# Substitutions in a minibinder against a Helicobacter DUF3168 protein

The target was a DUF3168 domain-containing protein from Helicobacter.

Target sequence: MLIRNEICENLKMCLEKDIQEARILLDDIAIYDINNAPFIVIKQQNTEISSPSSENWKHILGLEIAIITQSKAQSDALLESTLQTLQTFSGIKNITAINVEKIEIATSEAFSVSIELEIIYFTPSYRA

Starting binder sequence: SAEERVERLIARIKENIKSVKSSEDAERMFGEFDEAVEALKDFVRRFPRKRRRARRFANKIRRYLDRVVLRVGKPPERVLRRHRRILRRLYRV

Backbone model:
Amino acid sequence: MLIRNEICENLKMCLEKDIQEARILLDDIAIYDINNAPFIVIKQQNTEISSPSSENWKHILGLEIAIITQSKAQSDALLESTLQTLQTFSGIKNITAINVEKIEIATSEAFSVSIELEIIYFTPSYRA
Amino acid sequence: SAEERVERLIARIKENIKSVKSSEDAERMFGEFDEAVEALKDFVRRFPRKRRRARRFANKIRRYLDRVVLRVGKPPERVLRRHRRILRRLYRV
């Protein structure tokens, strides 16, 4: 298993432990049916790799955590809970943006909160 | 410039998403995402050292792509398949 996948699985488990009122998913598009809200999706973005030495790689793993709800209050509560989990989640992490958007659907509305973050980790060269 | 082209395509997508209300609307939008992914590929090829800028573009494209599917509300399998295909192309950039 790639280390980036292991990190995402660990984050999922931490979120599941701390948050019972939403489904926690890894990059799963099948849950984009709004009737299954609330859910929280961990989305892997592109990774940057640099070689500070011939023996080591520095990885910057980009992640997005998307919180999808049908109410503003639930959106706010889940954002707060997610941030608390991220605060205690181990490793070097940097939250780079939080975006909140209301999405109008023909018969209702949804709220999308996007947390963008970077996780930095080091491996031996050629270990992904 | 290649950067301006990506920015314009993303801005067009952002505006056109407001009109997506059905699976047919989403299917019409997927062509614009294909265009944006190709423009991003071109930007990355021309400016390989601008990795953070490319990542920010990719993140915006992914966010809007996911939003199109959400706006359908109850997306049929064909919409989900097209979303997945574009997403895989985006990750290869």

All structures and effects on binding described here were computed from predicted models of the interface, and none was measured.

## 1. R55H

R55H, in binder helix 3, came out about level with the starting design in the prediction and was not kept. Arg55 had formed salt bridges with target Glu48 and Glu118. Histidine instead hydrogen-bonded to Glu48 and lay against it and target Asn46, while binder His83 lost contact with target Ile29. The new contacts apparently made up for those lost.

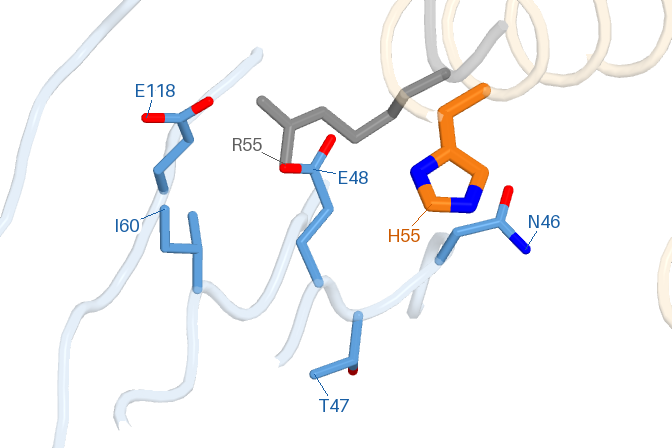
R55H near target Asn46, Glu48 and Glu118, with the old side chain gray, the new one orange and target residues blue. Here and below, any dashes link polar atoms that lie close in one sampled model; a bond that most other predictions lack is treated as absent in the text.

## 2. V69M

V69M, also in helix 3, came out behind the running best, still the starting design. Val69 had only grazed target Ile29. The variant could not be placed confidently on the target, so any crowding by the longer methionine remained a guess.

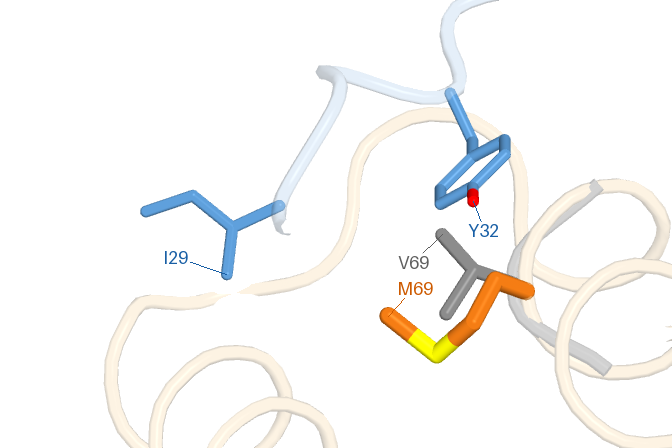
V69M beside target Ile29 and Tyr32.

## 3. G73Y and K74R

The loop substitutions G73Y and K74R together fell far behind in the prediction. Gly73 had brushed target Tyr32 and Ile105, and Lys74 had brushed target Asp33. No reliable arrangement emerged for the variant. The loop may have needed glycine's small size or backbone freedom, but the two effects were not separated.

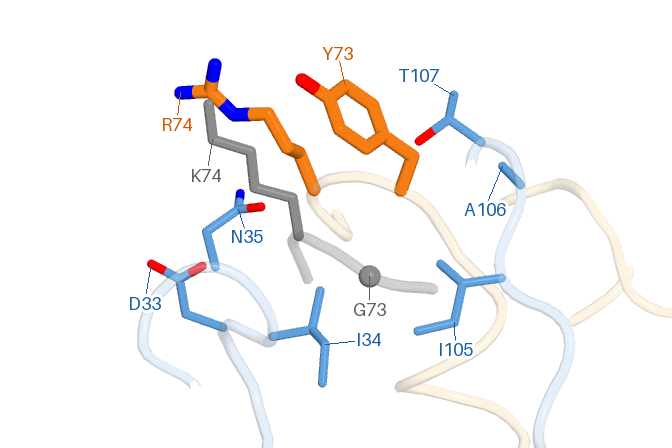
G73Y and K74R near target Asp33, Ile34 and Ile105.

## 4. K74R and L80F

Pairing K74R with L80F, in helix 4, left the design behind the running best. Lys74 and Leu80 had made only glancing contact with target Asp33 and Ile29, respectively. Charge and hydrophobic character were conserved, but the modelled complex was too uncertain to show whether either larger side chain was at fault.

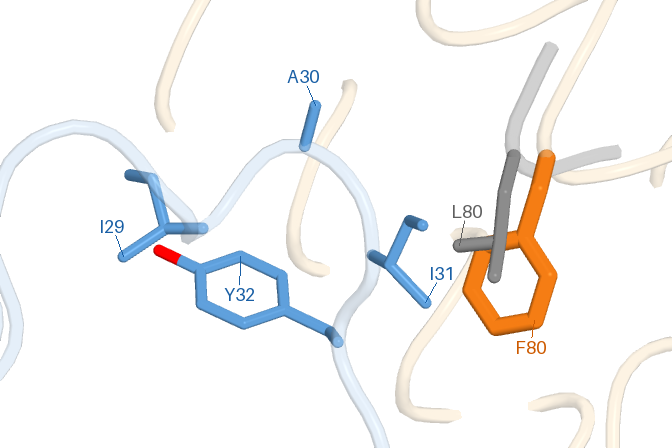
L80F near target Ile29, Ile31 and Tyr32.

## 5. G73K

G73K alone came out far behind, with no dependable position for the binder. Both variants that replaced this loop glycine near target Ile105 had now fared poorly, despite very different side chains. That suggested a need for glycine's compactness or flexibility.

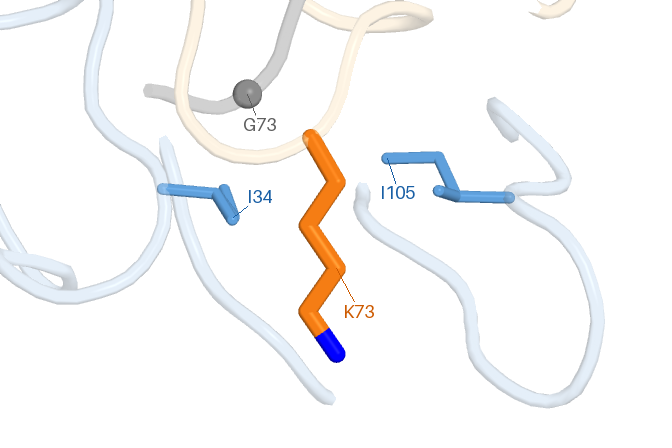
G73K near target Ile34 and Ile105.

## 6. R62L

With R62L in helix 3, the prediction put the design far behind. Arg62 had formed a salt bridge with target Asp27 and rested against target Lys43, despite their shared positive charge. The leucine variant had no trustworthy placement. Losing a long polar side chain probably cost more than relieving the repulsion gained.

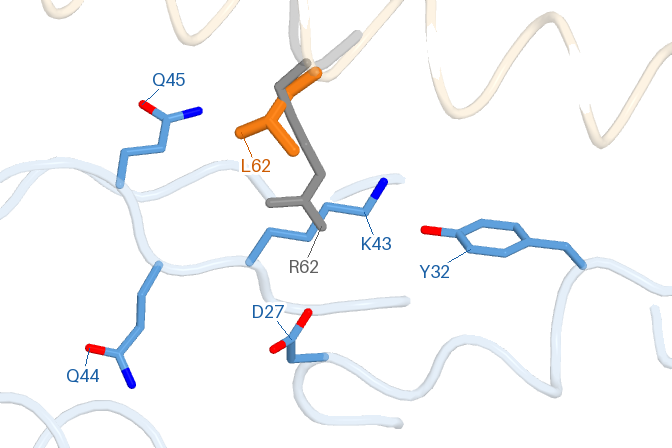
R62L among target Asp27, Lys43 and Gln45.

## 7. D66E and R67K

D66E and R67K, neighbors in helix 3, came out behind as a pair. Asp66 had formed a salt bridge with target Lys43, while Arg67 had paired with target Glu101 and leaned on Ile103. Both charges were preserved, yet the binder's position became uncertain, suggesting that side-chain shape mattered at one or both sites.

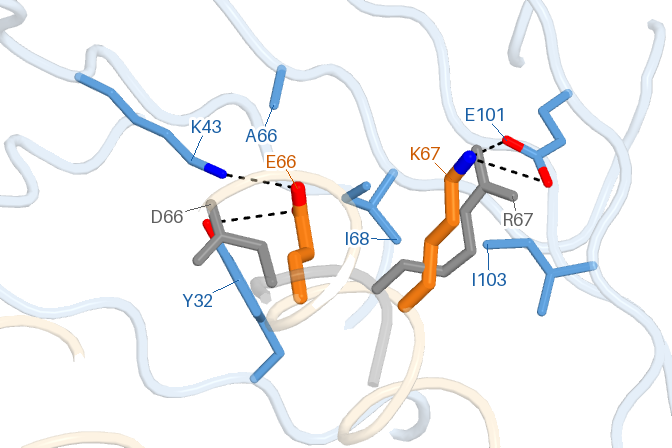
D66E and R67K with target Lys43, Glu101 and Ile103.

## 8. D66M

The substitution D66M finished behind the running best in the prediction. Methionine could not reproduce aspartate's salt bridge to target Lys43. That loss was a plausible cause, although the model was too unsure to reveal the new contacts.

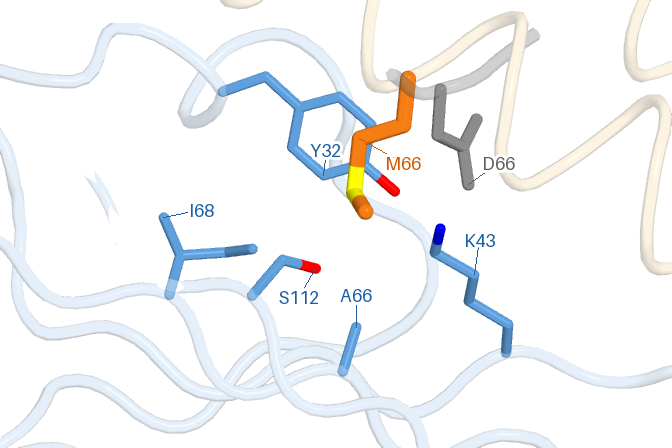
D66M near target Tyr32, Lys43 and Ile68.

## 9. R71A and L87K

R71A in helix 3 and L87K in helix 4 came out ahead, and both entered the running best. Arg71 had lain against target Glu104, whereas alanine only skimmed that strand. Leu87 had lacked a steady partner, but lysine formed a salt bridge with target Asp27 and a hydrogen bond to Tyr32.

Elsewhere, binder Arg52 paired with target Glu48 and binder Leu70 reached target Ile103, while binder Arg62 and His83 lost their packing against target Lys43 and Ile29, respectively. A positive charge near Asp27 was a reasonable explanation, but neither substitution was tested alone.

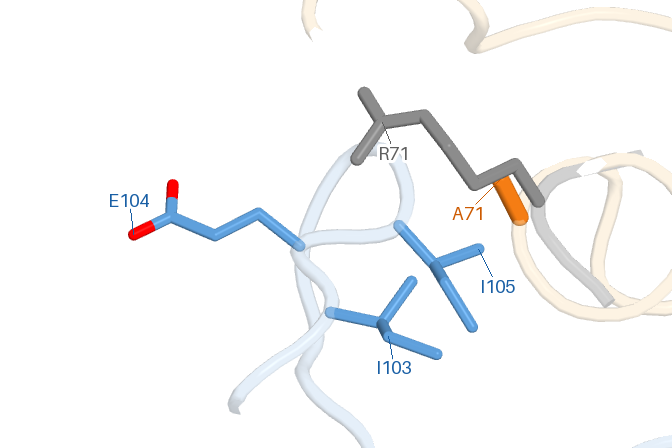
R71A beside target Ile103, Glu104 and Ile105.

## 10. K21R

K21R, in a binder loop, moved the design ahead in the prediction and was carried forward. Lys21 had made no lasting contact, and arginine just reached target Glu104. Binder Asn59 lost a hydrogen bond to target Gln45, and binder Arg67 lost its packing against target Glu101. Arginine's reach toward an acidic residue may have helped, but these contacts did not clearly explain the gain.

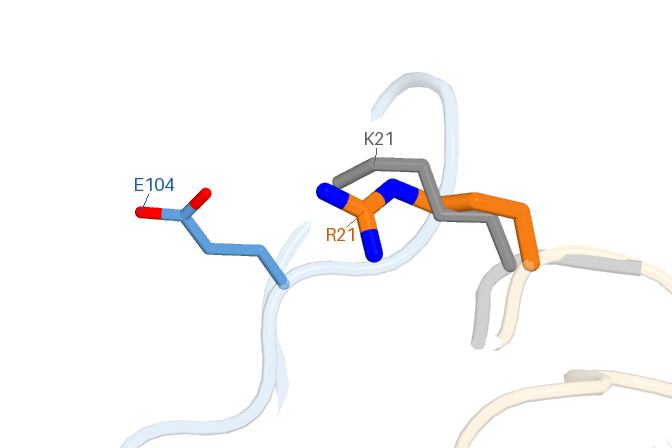
K21R near target Glu104.

## 11. R67N and K87L

Combining R67N with the reversion K87L put the design behind the running best. Asn67 stayed against target Ile103, but a hydrogen bond replaced the salt bridge to target Glu101. Leu87 gave up the salt bridge to target Asp27. Binder Arg63 picked up target Asn99 and Glu101, while binder Asn59 and Leu80 lost some packing. Either broken charge pair could have contributed.

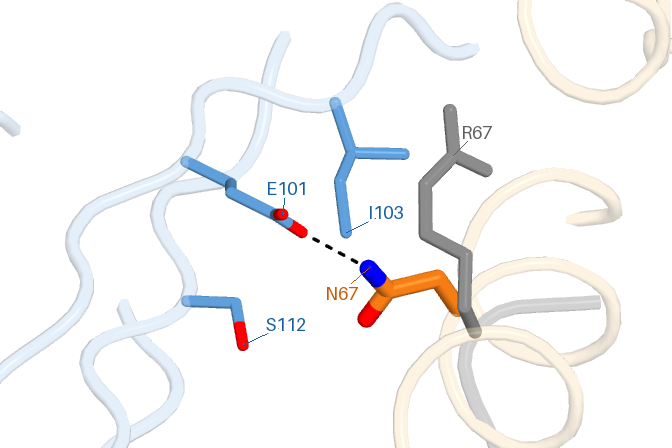
R67N with target Glu101, Ile103 and Ser112.

## 12. D66N

D66N came out far behind in the prediction. Asp66 had nestled against target Tyr32 and paired with Lys43, though it also sat near the negative charge of target Asp27. With asparagine, similar in size but neutral, no convincing complex emerged. The charge therefore seemed worth more than the nearby repulsion cost.

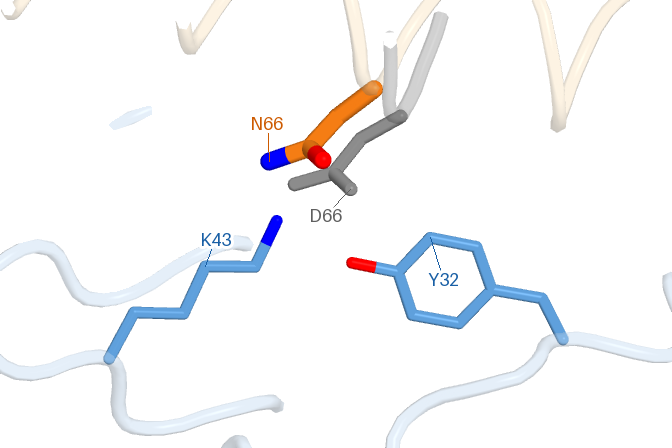
D66N beside target Tyr32 and Lys43.

## 13. R52F and V69L

The helix 3 pair R52F and V69L ended up behind the running best. Phenylalanine lost Arg52's salt bridge to target Glu48 and found no stable partner. Leu69 touched target Ile29 as well as Tyr32, which valine had already contacted. The binder shifted, its Asn59 moving from target Gln45 to Glu116 and its Leu70 leaving target Ile103. The lost charge, the added bulk or both may have been responsible.

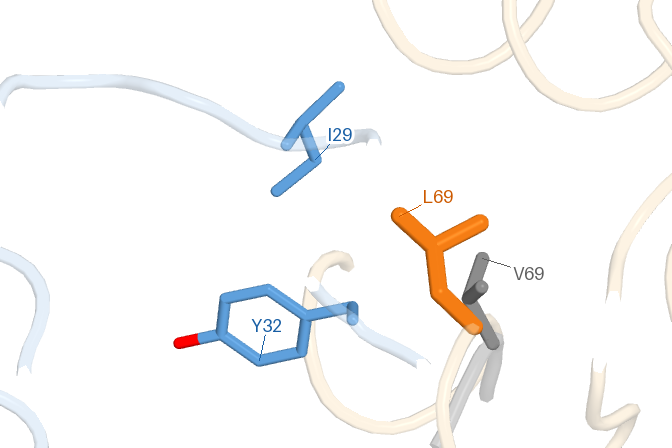
V69L beside target Ile29 and Tyr32.

## 14. L70M

For L70M, in helix 3, the prediction came out far behind. Methionine kept leucine's contacts with target Tyr32, Ile68 and Ile103 and added Ile105. The binder moved, however, and among other changes its Val69 left target Tyr32, its Arg52 lost target Glu48, and its Arg55 gained target Glu118. Branched leucine perhaps fitted this hydrophobic patch better than flexible methionine, though the contacts alone did not explain so large a drop.

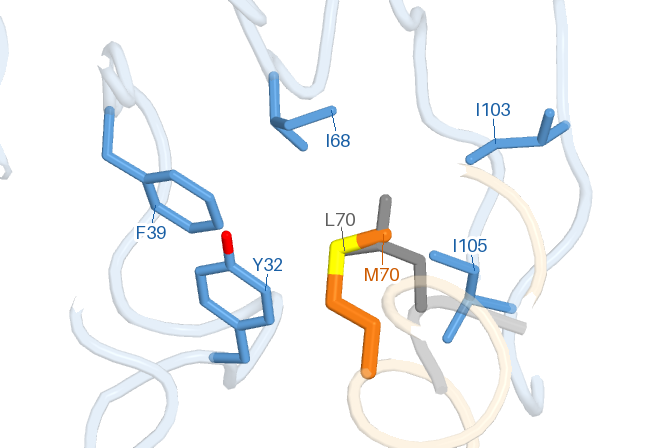
L70M among target Tyr32, Ile68, Ile103 and Ile105.

## 15. R67H

R67H came out ahead in the prediction and joined the running best. Histidine remained against target Ile103 and exchanged arginine's salt bridge to Glu101 for a hydrogen bond to target Ser112. As the binder shifted, its Arg63 engaged target Glu101 and Asn99, its Asn59 settled against target Glu116, and its Asp66 moved clear of target Asp27. Binder Arg52 lost its salt bridge to target Glu48.

A compact polar ring may have suited this spot while Arg63 took over the charge pairing. Arg63 had done likewise in trial 11, but that variant lacked the Ser112 bond and had also lost Lys87.

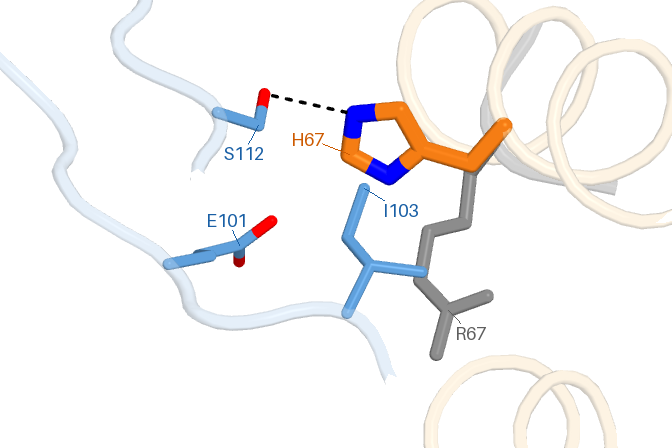
R67H with target Glu101, Ile103 and Ser112.

## 16. D66E

D66E, this time alone, landed far behind the running best. Glutamate kept the salt bridge to target Lys43 and the contact with Tyr32, but left target Ile29 and approached the like charge of Asp27. Binder Arg62 also came near target Lys43, another repulsive pairing. New salt bridges from binder Arg62 and Lys87 to target Glu64 and Asp27, respectively, did not compensate. The extra methylene probably disturbed a closely fitted cluster of charges.

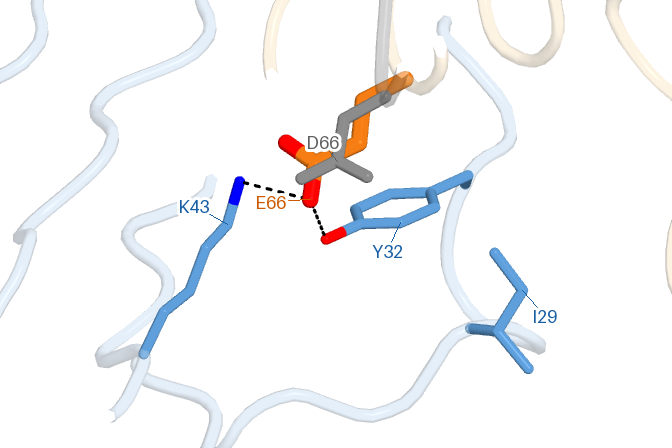
D66E beside target Ile29, Tyr32 and Lys43.

## The final design and what the target favored

The overall best was the design from trial 15, carrying K21R, R67H, R71A and L87K. It came out far ahead of the start, with a confidently predicted interface.

Final binder sequence: SAEERVERLIARIKENIKSVRSSEDAERMFGEFDEAVEALKDFVRRFPRKRRRARRFANKIRRYLDHVVLAVGKPPERVLRRHRRIKRRLYRV

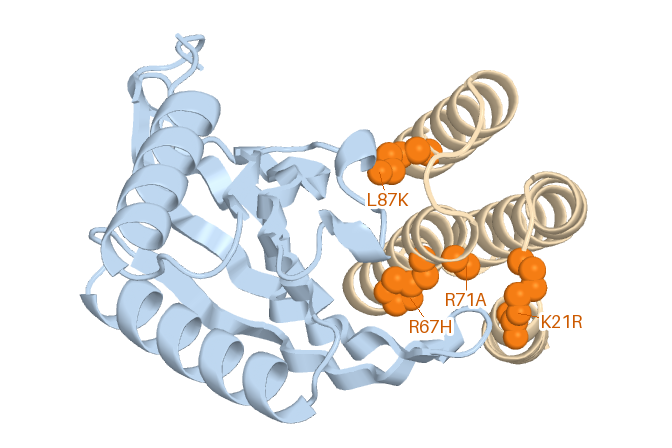
The final complex, with the target pale blue, the binder pale orange and side chains that differ from the start as orange spheres.

The predictions favored an interface carried by binder helix 3. Position 66 called for a short acid, aspartate, paired with target Lys43 and seated against Ile29 and Tyr32. Beside it, branched hydrophobic side chains did best, with Val69 against target Ile29 and Tyr32, and Leu70 against target Tyr32, Asp33 and Ile68. At position 67, histidine combined packing on target Ile103 with a hydrogen bond to Ser112.

The target's acidic strands were met by basic and polar side chains. Binder Arg55 paired with target Glu48, though histidine had served about equally, and binder Arg63 bridged to target Glu101 and Glu116. Binder Asn59, Arg62 and Tyr64 hydrogen-bonded to target Glu116, Gln45 and Glu101, respectively. Outside helix 3, binder Arg21, His83 and Tyr91 rested on target Ala106, Ile29 and Gln45. Ala71 and Lys87 were favored as a pair, although neither held a steady contact in the final model.

The predictions argued against lengthening or neutralizing binder Asp66, putting leucine at 62, using methionine at 69 or 70, and replacing Gly73 with a large residue. On this surface, keeping a charge or adding a contact was not enough unless the side chain's shape also fitted.